Mutating a minibinder against the UPF0311 protein GCM10011487_39490

The target is the UPF0311 protein GCM10011487_39490, from Pseudomonadota.

Target sequence: MPTRRELMGAAALLAVQGDALAATAPAGEVRTRFAFEAHVTVDAPHVIGPSAHGLRRIVPIRGGEVTGPLLQGKVVPGGADWQFVRPDGVLQIEAKYTLQATDGALIMVTNRGLRHGPPDVIDRLARGEAVDPSLYYFRTSAEFEAPLDSKHAWLNRALFIGVAQRTAAAAIIKFHELL

Starting binder: SASRRLRREAAEIVRIFERRRASLSASSDSRRELRKQVAENMANVAVLLFYRDARRTGRVDDSNFRALNEAAAEISDDPDRGFRRLVAILRRPR

Predicted complex (target, then binder):
Amino acid sequence: MPTRRELMGAAALLAVQGDALAATAPAGEVRTRFAFEAHVTVDAPHVIGPSAHGLRRIVPIRGGEVTGPLLQGKVVPGGADWQFVRPDGVLQIEAKYTLQATDGALIMVTNRGLRHGPPDVIDRLARGEAVDPSLYYFRTSAEFEAPLDSKHAWLNRALFIGVAQRTAAAAIIKFHELL
Amino acid sequence: SASRRLRREAAEIVRIFERRRASLSASSDSRRELRKQVAENMANVAVLLFYRDARRTGRVDDSNFRALNEAAAEISDDPDRGFRRLVAILRRPR
Repeated sequence: MPTRRELMGAAALLAVQGDALAATAPAGEVRTRFAFEAHVTVDAPHVIGPSAHGLRRIVPIRGGEVTGPLLQGKVVPGGADWQFVRPDGVLQIEAKYTLQATDGALIMVTNRGLRHGPPDVIDRLARGEAVDPSLYYFRTSAEFEAPLDSKHAWLNRALFIGVAQRTAAAAIIKFHELL
Repeated sequence: SASRRLRREAAEIVRIFERRRASLSASSDSRRELRKQVAENMANVAVLLFYRDARRTGRVDDSNFRALNEAAAEISDDPDRGFRRLVAILRRPR
């Protein structure tokens, strides 16, 4: 069995080789890169109320913009976020919608996540106040489906983490590719 | 019947949003979209308020959530009427 020193040496060598080895990071290490941001505008909720999972509401997606180094385009209207607020106050989200890249390609999004924080902070968010995103937790996991014969096909083979914030009219999600 | 806490909290939400709405009455041609956003935020707060009350009291009155859904559904076409419906619900919670 290799010694701890031998394992440390191998990890240090990989770190020295830089970005070319990001996809071969040592076992157990997580690396990410920023890919793009979605600014997702929303409409008034469809209010189901208390249901089997908690407070159920469905938030229609009206549109929006996609910007960033690896994808640019628009959010196509017609998707939604199927939300419920759990009895412990955690908002659980599952958004499904379409992006259209600037080259016209359509890309399906499935974005699941959690939002929670101190009750007074959550109340300010609900009222549509500007809230420093460091005051609450809003994180997602995302998957994308892109046409195989497009320049976006790399999306089909990657998982993403979203760092999100909520404004009065939109959710803003910074998607980071897990490498 | 609606609890004293629910009535107090609902009244405070009305005061907050009526103040916010009033600040828009003299604004530019974009005021309809801003009034729509205010109404949408009010709907979100109202839904949370009634849900938290239901959890605290153990009592679920479906009529409140149906009324909120009806008011929220009006916001896209008539944000002013949607807002007024939300105020009415919060002033007389069931």

Nothing here comes from a binding experiment; every structure and effect is predicted.

The first variant carries D62S and F65Y in binder helix 3, and its predicted affinity falls far below that of the starting design, which remains the current lead. Position 62 makes no stable target contact either way. Y65 keeps the phenylalanine's packing against target G49 and P50 and adds target V47. Elsewhere, binder V60 picks up target P50, while binder I75 loses target A44. These small shifts don't explain so large a drop.

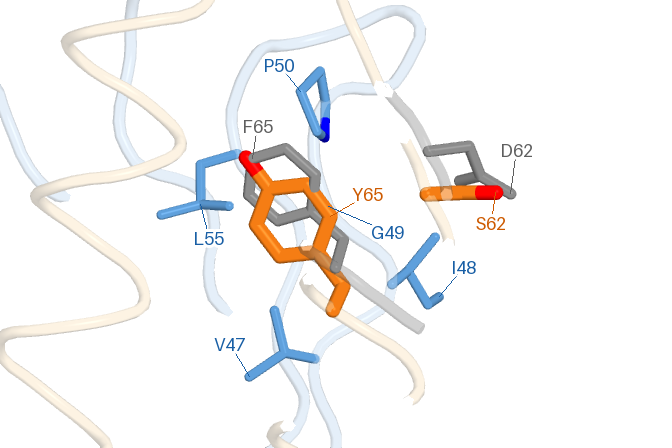
F65Y and D62S with target V47, I48, G49, P50 and L55, showing old side chains in gray, new ones in orange and target residues in blue. Each close-up shows one of several predicted models, with close polar atoms joined by dashes; the text counts only contacts that most of the models share.

With E40A in helix 2 and S76N in helix 3, the predicted interface is better than the current lead's. Binder E40 hydrogen bonds to the backbone of target A44, but also puts a negative charge beside target D43. Alanine gives up the hydrogen bond, removes the repulsion and still packs on A44. Position 76 only grazes target D43 before and after. Binder K36 loses its salt bridge to D43, and binder R20 no longer sits close to the like charge of target R127. Relief of repulsion plausibly outweighs the lost bonds, though neither mutation is tested alone. Both carry forward.

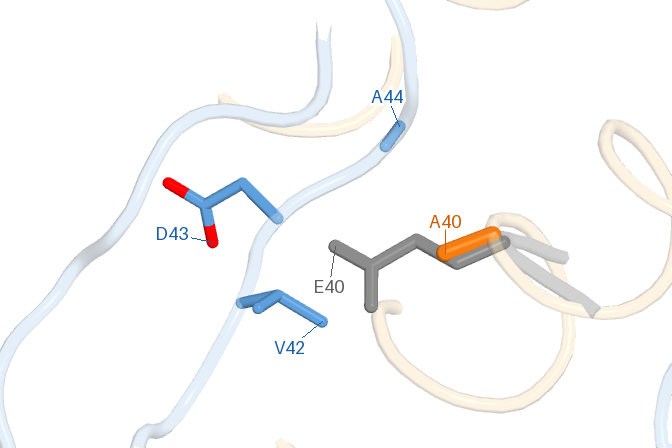
E40A with target V42, D43 and A44.

With E33K and L48W included, both in helix 2, the binder is expected to underperform the current lead badly. Binder E33 forms a salt bridge with target R62, which lysine would turn into a pairing of like charges. Binder L48 lightly brushes target L55, I122 and A126, and tryptophan may be too big for that gap. The variant has no reliable bound structure, so both explanations are inferences.

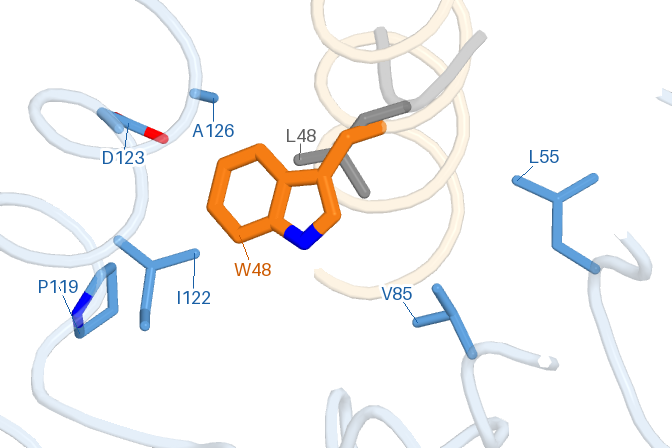
L48W with target L55, V85, P119, I122, D123 and A126.

Modeling suggests that with N41Q and N44R, in the middle of helix 2, the binder loses much of its affinity. In the current lead, binder N41 packs on target R127 and A168 and hydrogen bonds to the A168 backbone, while binder N44 rests on target P45. Both replacements are longer and could crowd the interface, but the variant's placement is too uncertain to tell.

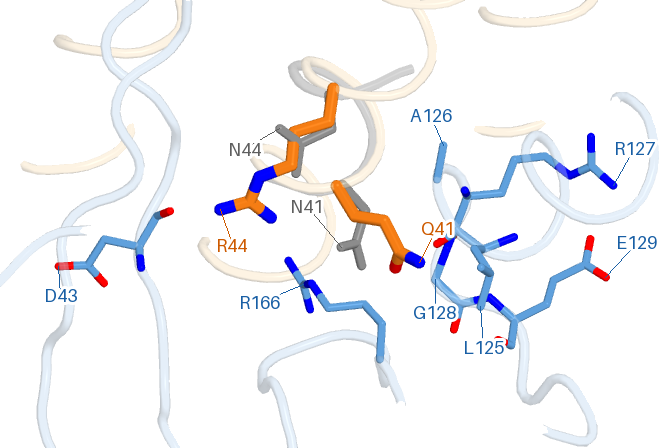
N41Q and N44R laid onto the earlier design's pose, with target D43, A126, R127, G128, E129 and R166.

Between the current lead and a variant pairing N44R with Y51V, the better predicted binder is the lead, by a wide margin. Binder Y51, in helix 2, spreads its ring over target P50, G54, L55 and V85, an area valine is probably too short to cover. No dependable complex emerges. N44R is shared with the previous variant, which makes it a suspect without isolating it.

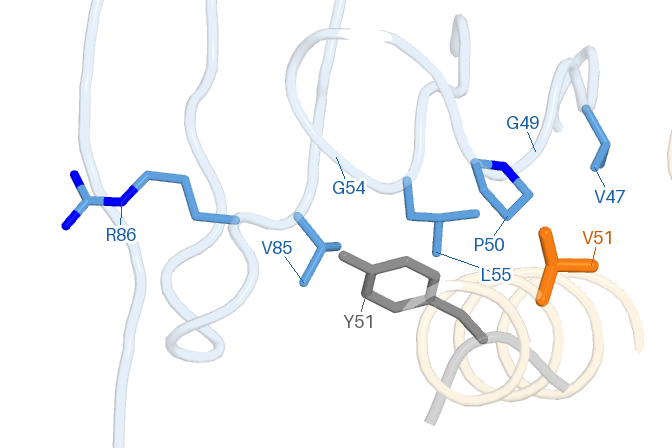
Y51V laid onto the earlier design's pose, with target V47, G49, P50, G54, L55, V85 and R86.

Relative to the current lead, F65K with N69H seems to disfavor complex formation strongly in the prediction. These helix 3 positions share one target strand: F65 covers target V47, G49 and P50, and N69 hydrogen bonds to the backbone of target V47. Lysine would bring a charge to a nonpolar patch, and histidine may not reproduce the asparagine's bonding geometry. The new contacts can't be modeled with any certainty.

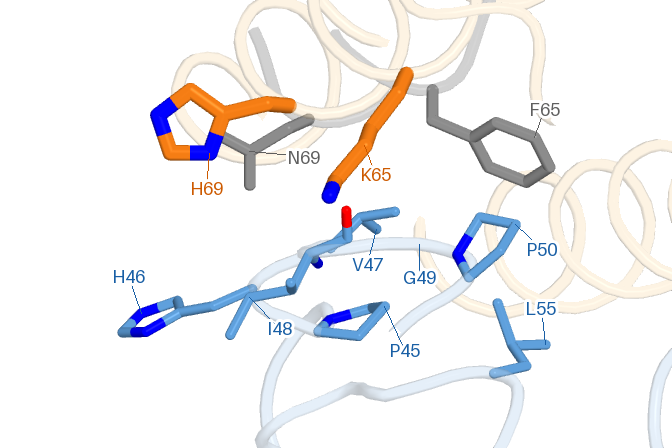
N69H and F65K laid onto the earlier design's pose, with target P45, H46, V47, I48, G49, P50 and L55.

Should the binder carry E33L and L48Y, its predicted affinity drops steeply, and no trustworthy binding mode is found. Leucine cannot keep the salt bridge from binder E33 to target R62, and tyrosine adds bulk near target L55, I122 and A126. As with E33K and L48W, the loss could come from the missing acid, the large ring or both.

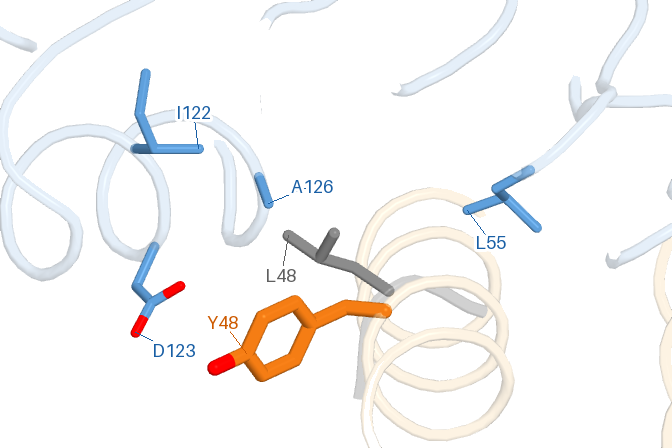
L48Y laid onto the earlier design's pose, with target L55, I122, D123 and A126.

For K36D with V45W, both in helix 2, the modeled interface is far worse than the current lead's. Binder K36 lies near target R62, so an acid might seem a better match, but target D43 is also nearby. Binder V45 already packs on target A126 and R127, and tryptophan probably needs more room than that helix allows. Without a credible bound structure, neither idea can be checked.

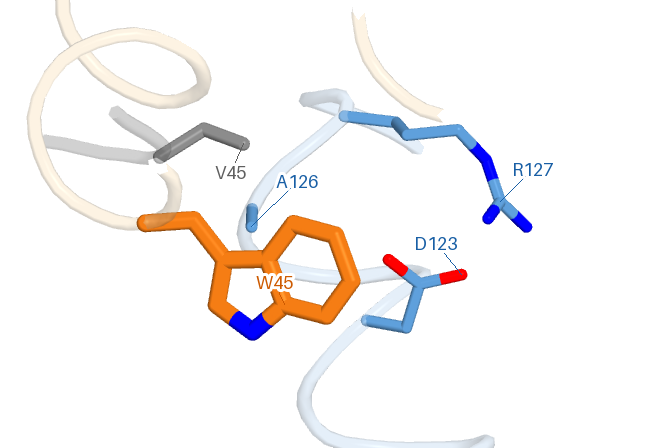
V45W with target D123, A126 and R127.

With A40I and A43I included in helix 2, the binder is predicted to outbind the current lead. Where A40 touches only target A44, I40 packs on both D43 and A44. Binder I43 stays peripheral, skimming target A44 as well as P45. The salt bridge from binder K36 to target D43 returns, binder A72 gains target P45, and binder N76 settles against D43. In exchange, binder N41 loses its hydrogen bond to target A168 and binder N44 leaves P45. A reasonable reading is that isoleucine at 40 fills space beside D43 without glutamate's repulsion, although I43 may contribute. This variant becomes the current lead.

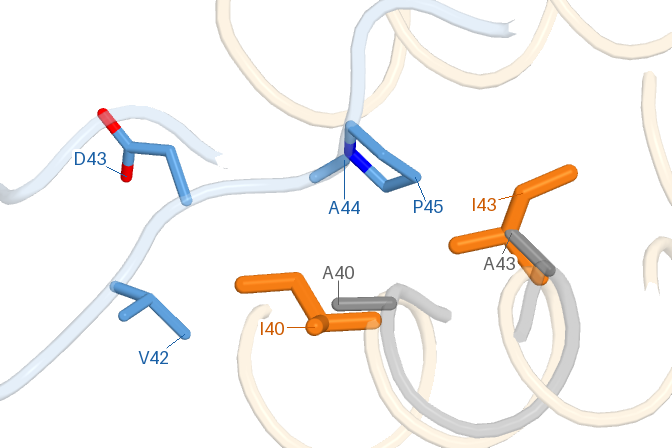
A40I and A43I with target V42, D43, A44 and P45.

Modeling suggests that Y51M with F65I costs the binder a great deal of affinity. Binder Y51 covers target P50, G54 and L55, but methionine keeps only L55. Binder F65 covers target G49 and P50, whereas isoleucine touches only target V47. Binder A72 also loses target P45. Neither position now reaches P50, which suggests that this flat, glycine-rich patch needs the breadth of a ring as well as hydrophobicity.

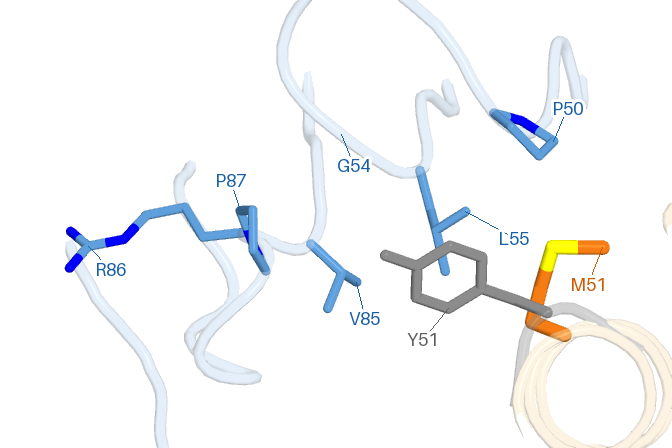
Y51M with target P50, G54, L55, V85, R86 and P87.

Of the current lead and the variant with F17Q and A72M, the lead is the far better predicted binder. In helix 1, F17 packs on target R127, which glutamine hardly reaches. In helix 3, M72 extends the alanine's contact with target P45 to A44 and H46. Binder I16 and N41 make new contacts with R127, but binder I40 and N76 come off target D43, and binder I75 comes off target A44. Methionine may wedge that region apart, or the loss of a ring against arginine may be what hurts.

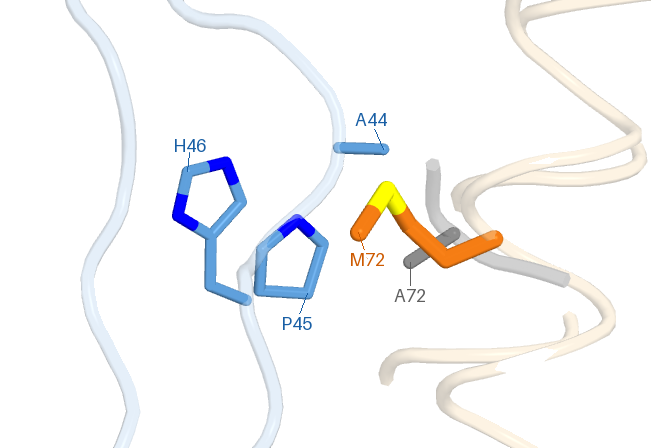
A72M with target A44, P45 and H46.

Next, N41V with A72F appears to weaken predicted complex formation severely relative to the current lead. Binder N41 lies against target R127, and valine would put a branched, nonpolar group there. Phenylalanine at 72 is much larger than the alanine that fits against target P45. Crowding would agree with the A72M variant, but this model is too uncertain to show it.

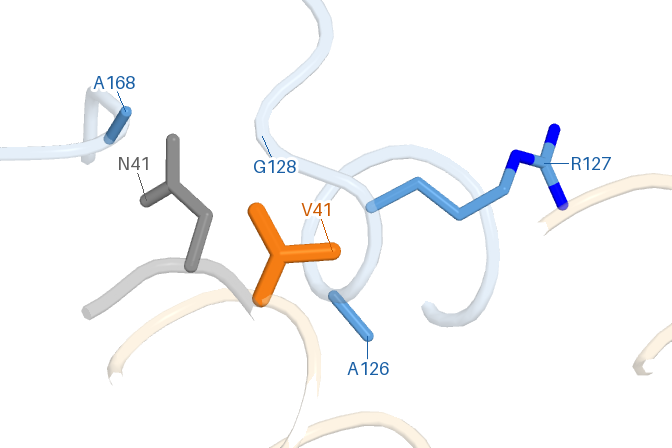
N41V with target A126, R127, G128 and A168.

If the binder carries F17Q and I75F, its computed affinity plunges, leaving no convincing bound arrangement. Once more the ring against target R127 is removed, and a bulkier residue replaces I75, which packs on target A44 from helix 3. Both F17Q variants do poorly, though each has a second mutation that could be responsible.

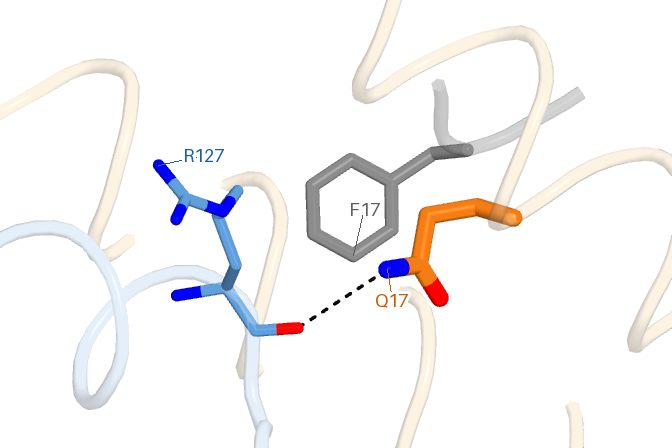
F17Q with target R127.

For R52H with N69L, the predicted interface is much poorer than the current lead's. Binder R52, in helix 2, forms a salt bridge with target D123, and histidine is shorter and mostly uncharged. Leucine at 69 has no side-chain group that can hydrogen bond to the backbone of target V47. Two polar anchors are probably lost at once, though the variant can't be placed reliably.

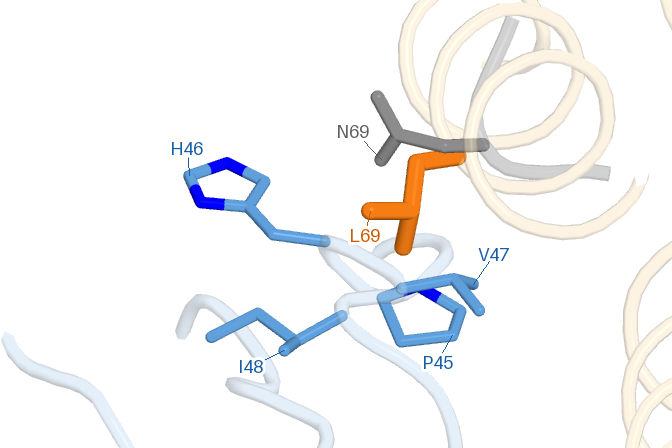
N69L laid onto the earlier design's pose, with target P45, H46, V47 and I48.

With R20E and R52T in place, the binder is expected to fall well short of the current lead, again without a well-defined complex. Binder R20, in helix 1, hydrogen bonds to the backbone of target R127. Glutamate might seem to suit a neighboring arginine, but it cannot donate a hydrogen bond to a backbone carbonyl. Threonine at 52 also gives up the charge that pairs with target D123.

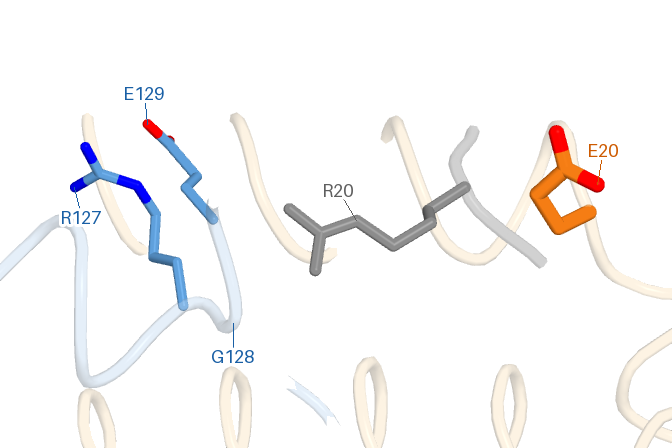
R20E laid onto the earlier design's pose, with target R127, G128 and E129.

The best design overall carries E40I (by way of alanine), A43I and S76N. It is predicted to bind far better than the starting design, with a confidently modeled interface in which binder N76 also hydrogen bonds to the backbone of target A44.

Final binder: SASRRLRREAAEIVRIFERRRASLSASSDSRRELRKQVAINMINVAVLLFYRDARRTGRVDDSNFRALNEAAAEINDDPDRGFRRLVAILRRPR

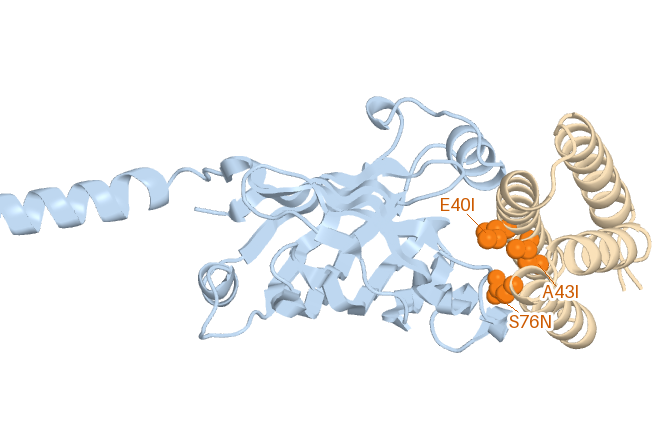
The whole final complex, with the target in pale blue, the binder in pale orange and the side chains that differ from the start as orange spheres.

Because the mutations come in pairs, any single position's preference is an inference. Around target D43 and A44, the predictions favor a nonpolar residue at binder position 40, best of all isoleucine alongside I43, with K36 supplying a salt bridge and I75 and N76 packing nearby. They favor keeping the rings of Y51 and F65 over the target's G49, P50, G54 and L55 patch, and F17 against target R127. They also favor keeping the binder's polar anchors: R52 to target D123, N69 to the backbone of target V47, and R20 to the backbone of target R127. What they suggest avoiding is an acid beside target D43, the loss of those rings or anchors, and bulky replacements at binder positions 44, 45, 48, 72 and 75.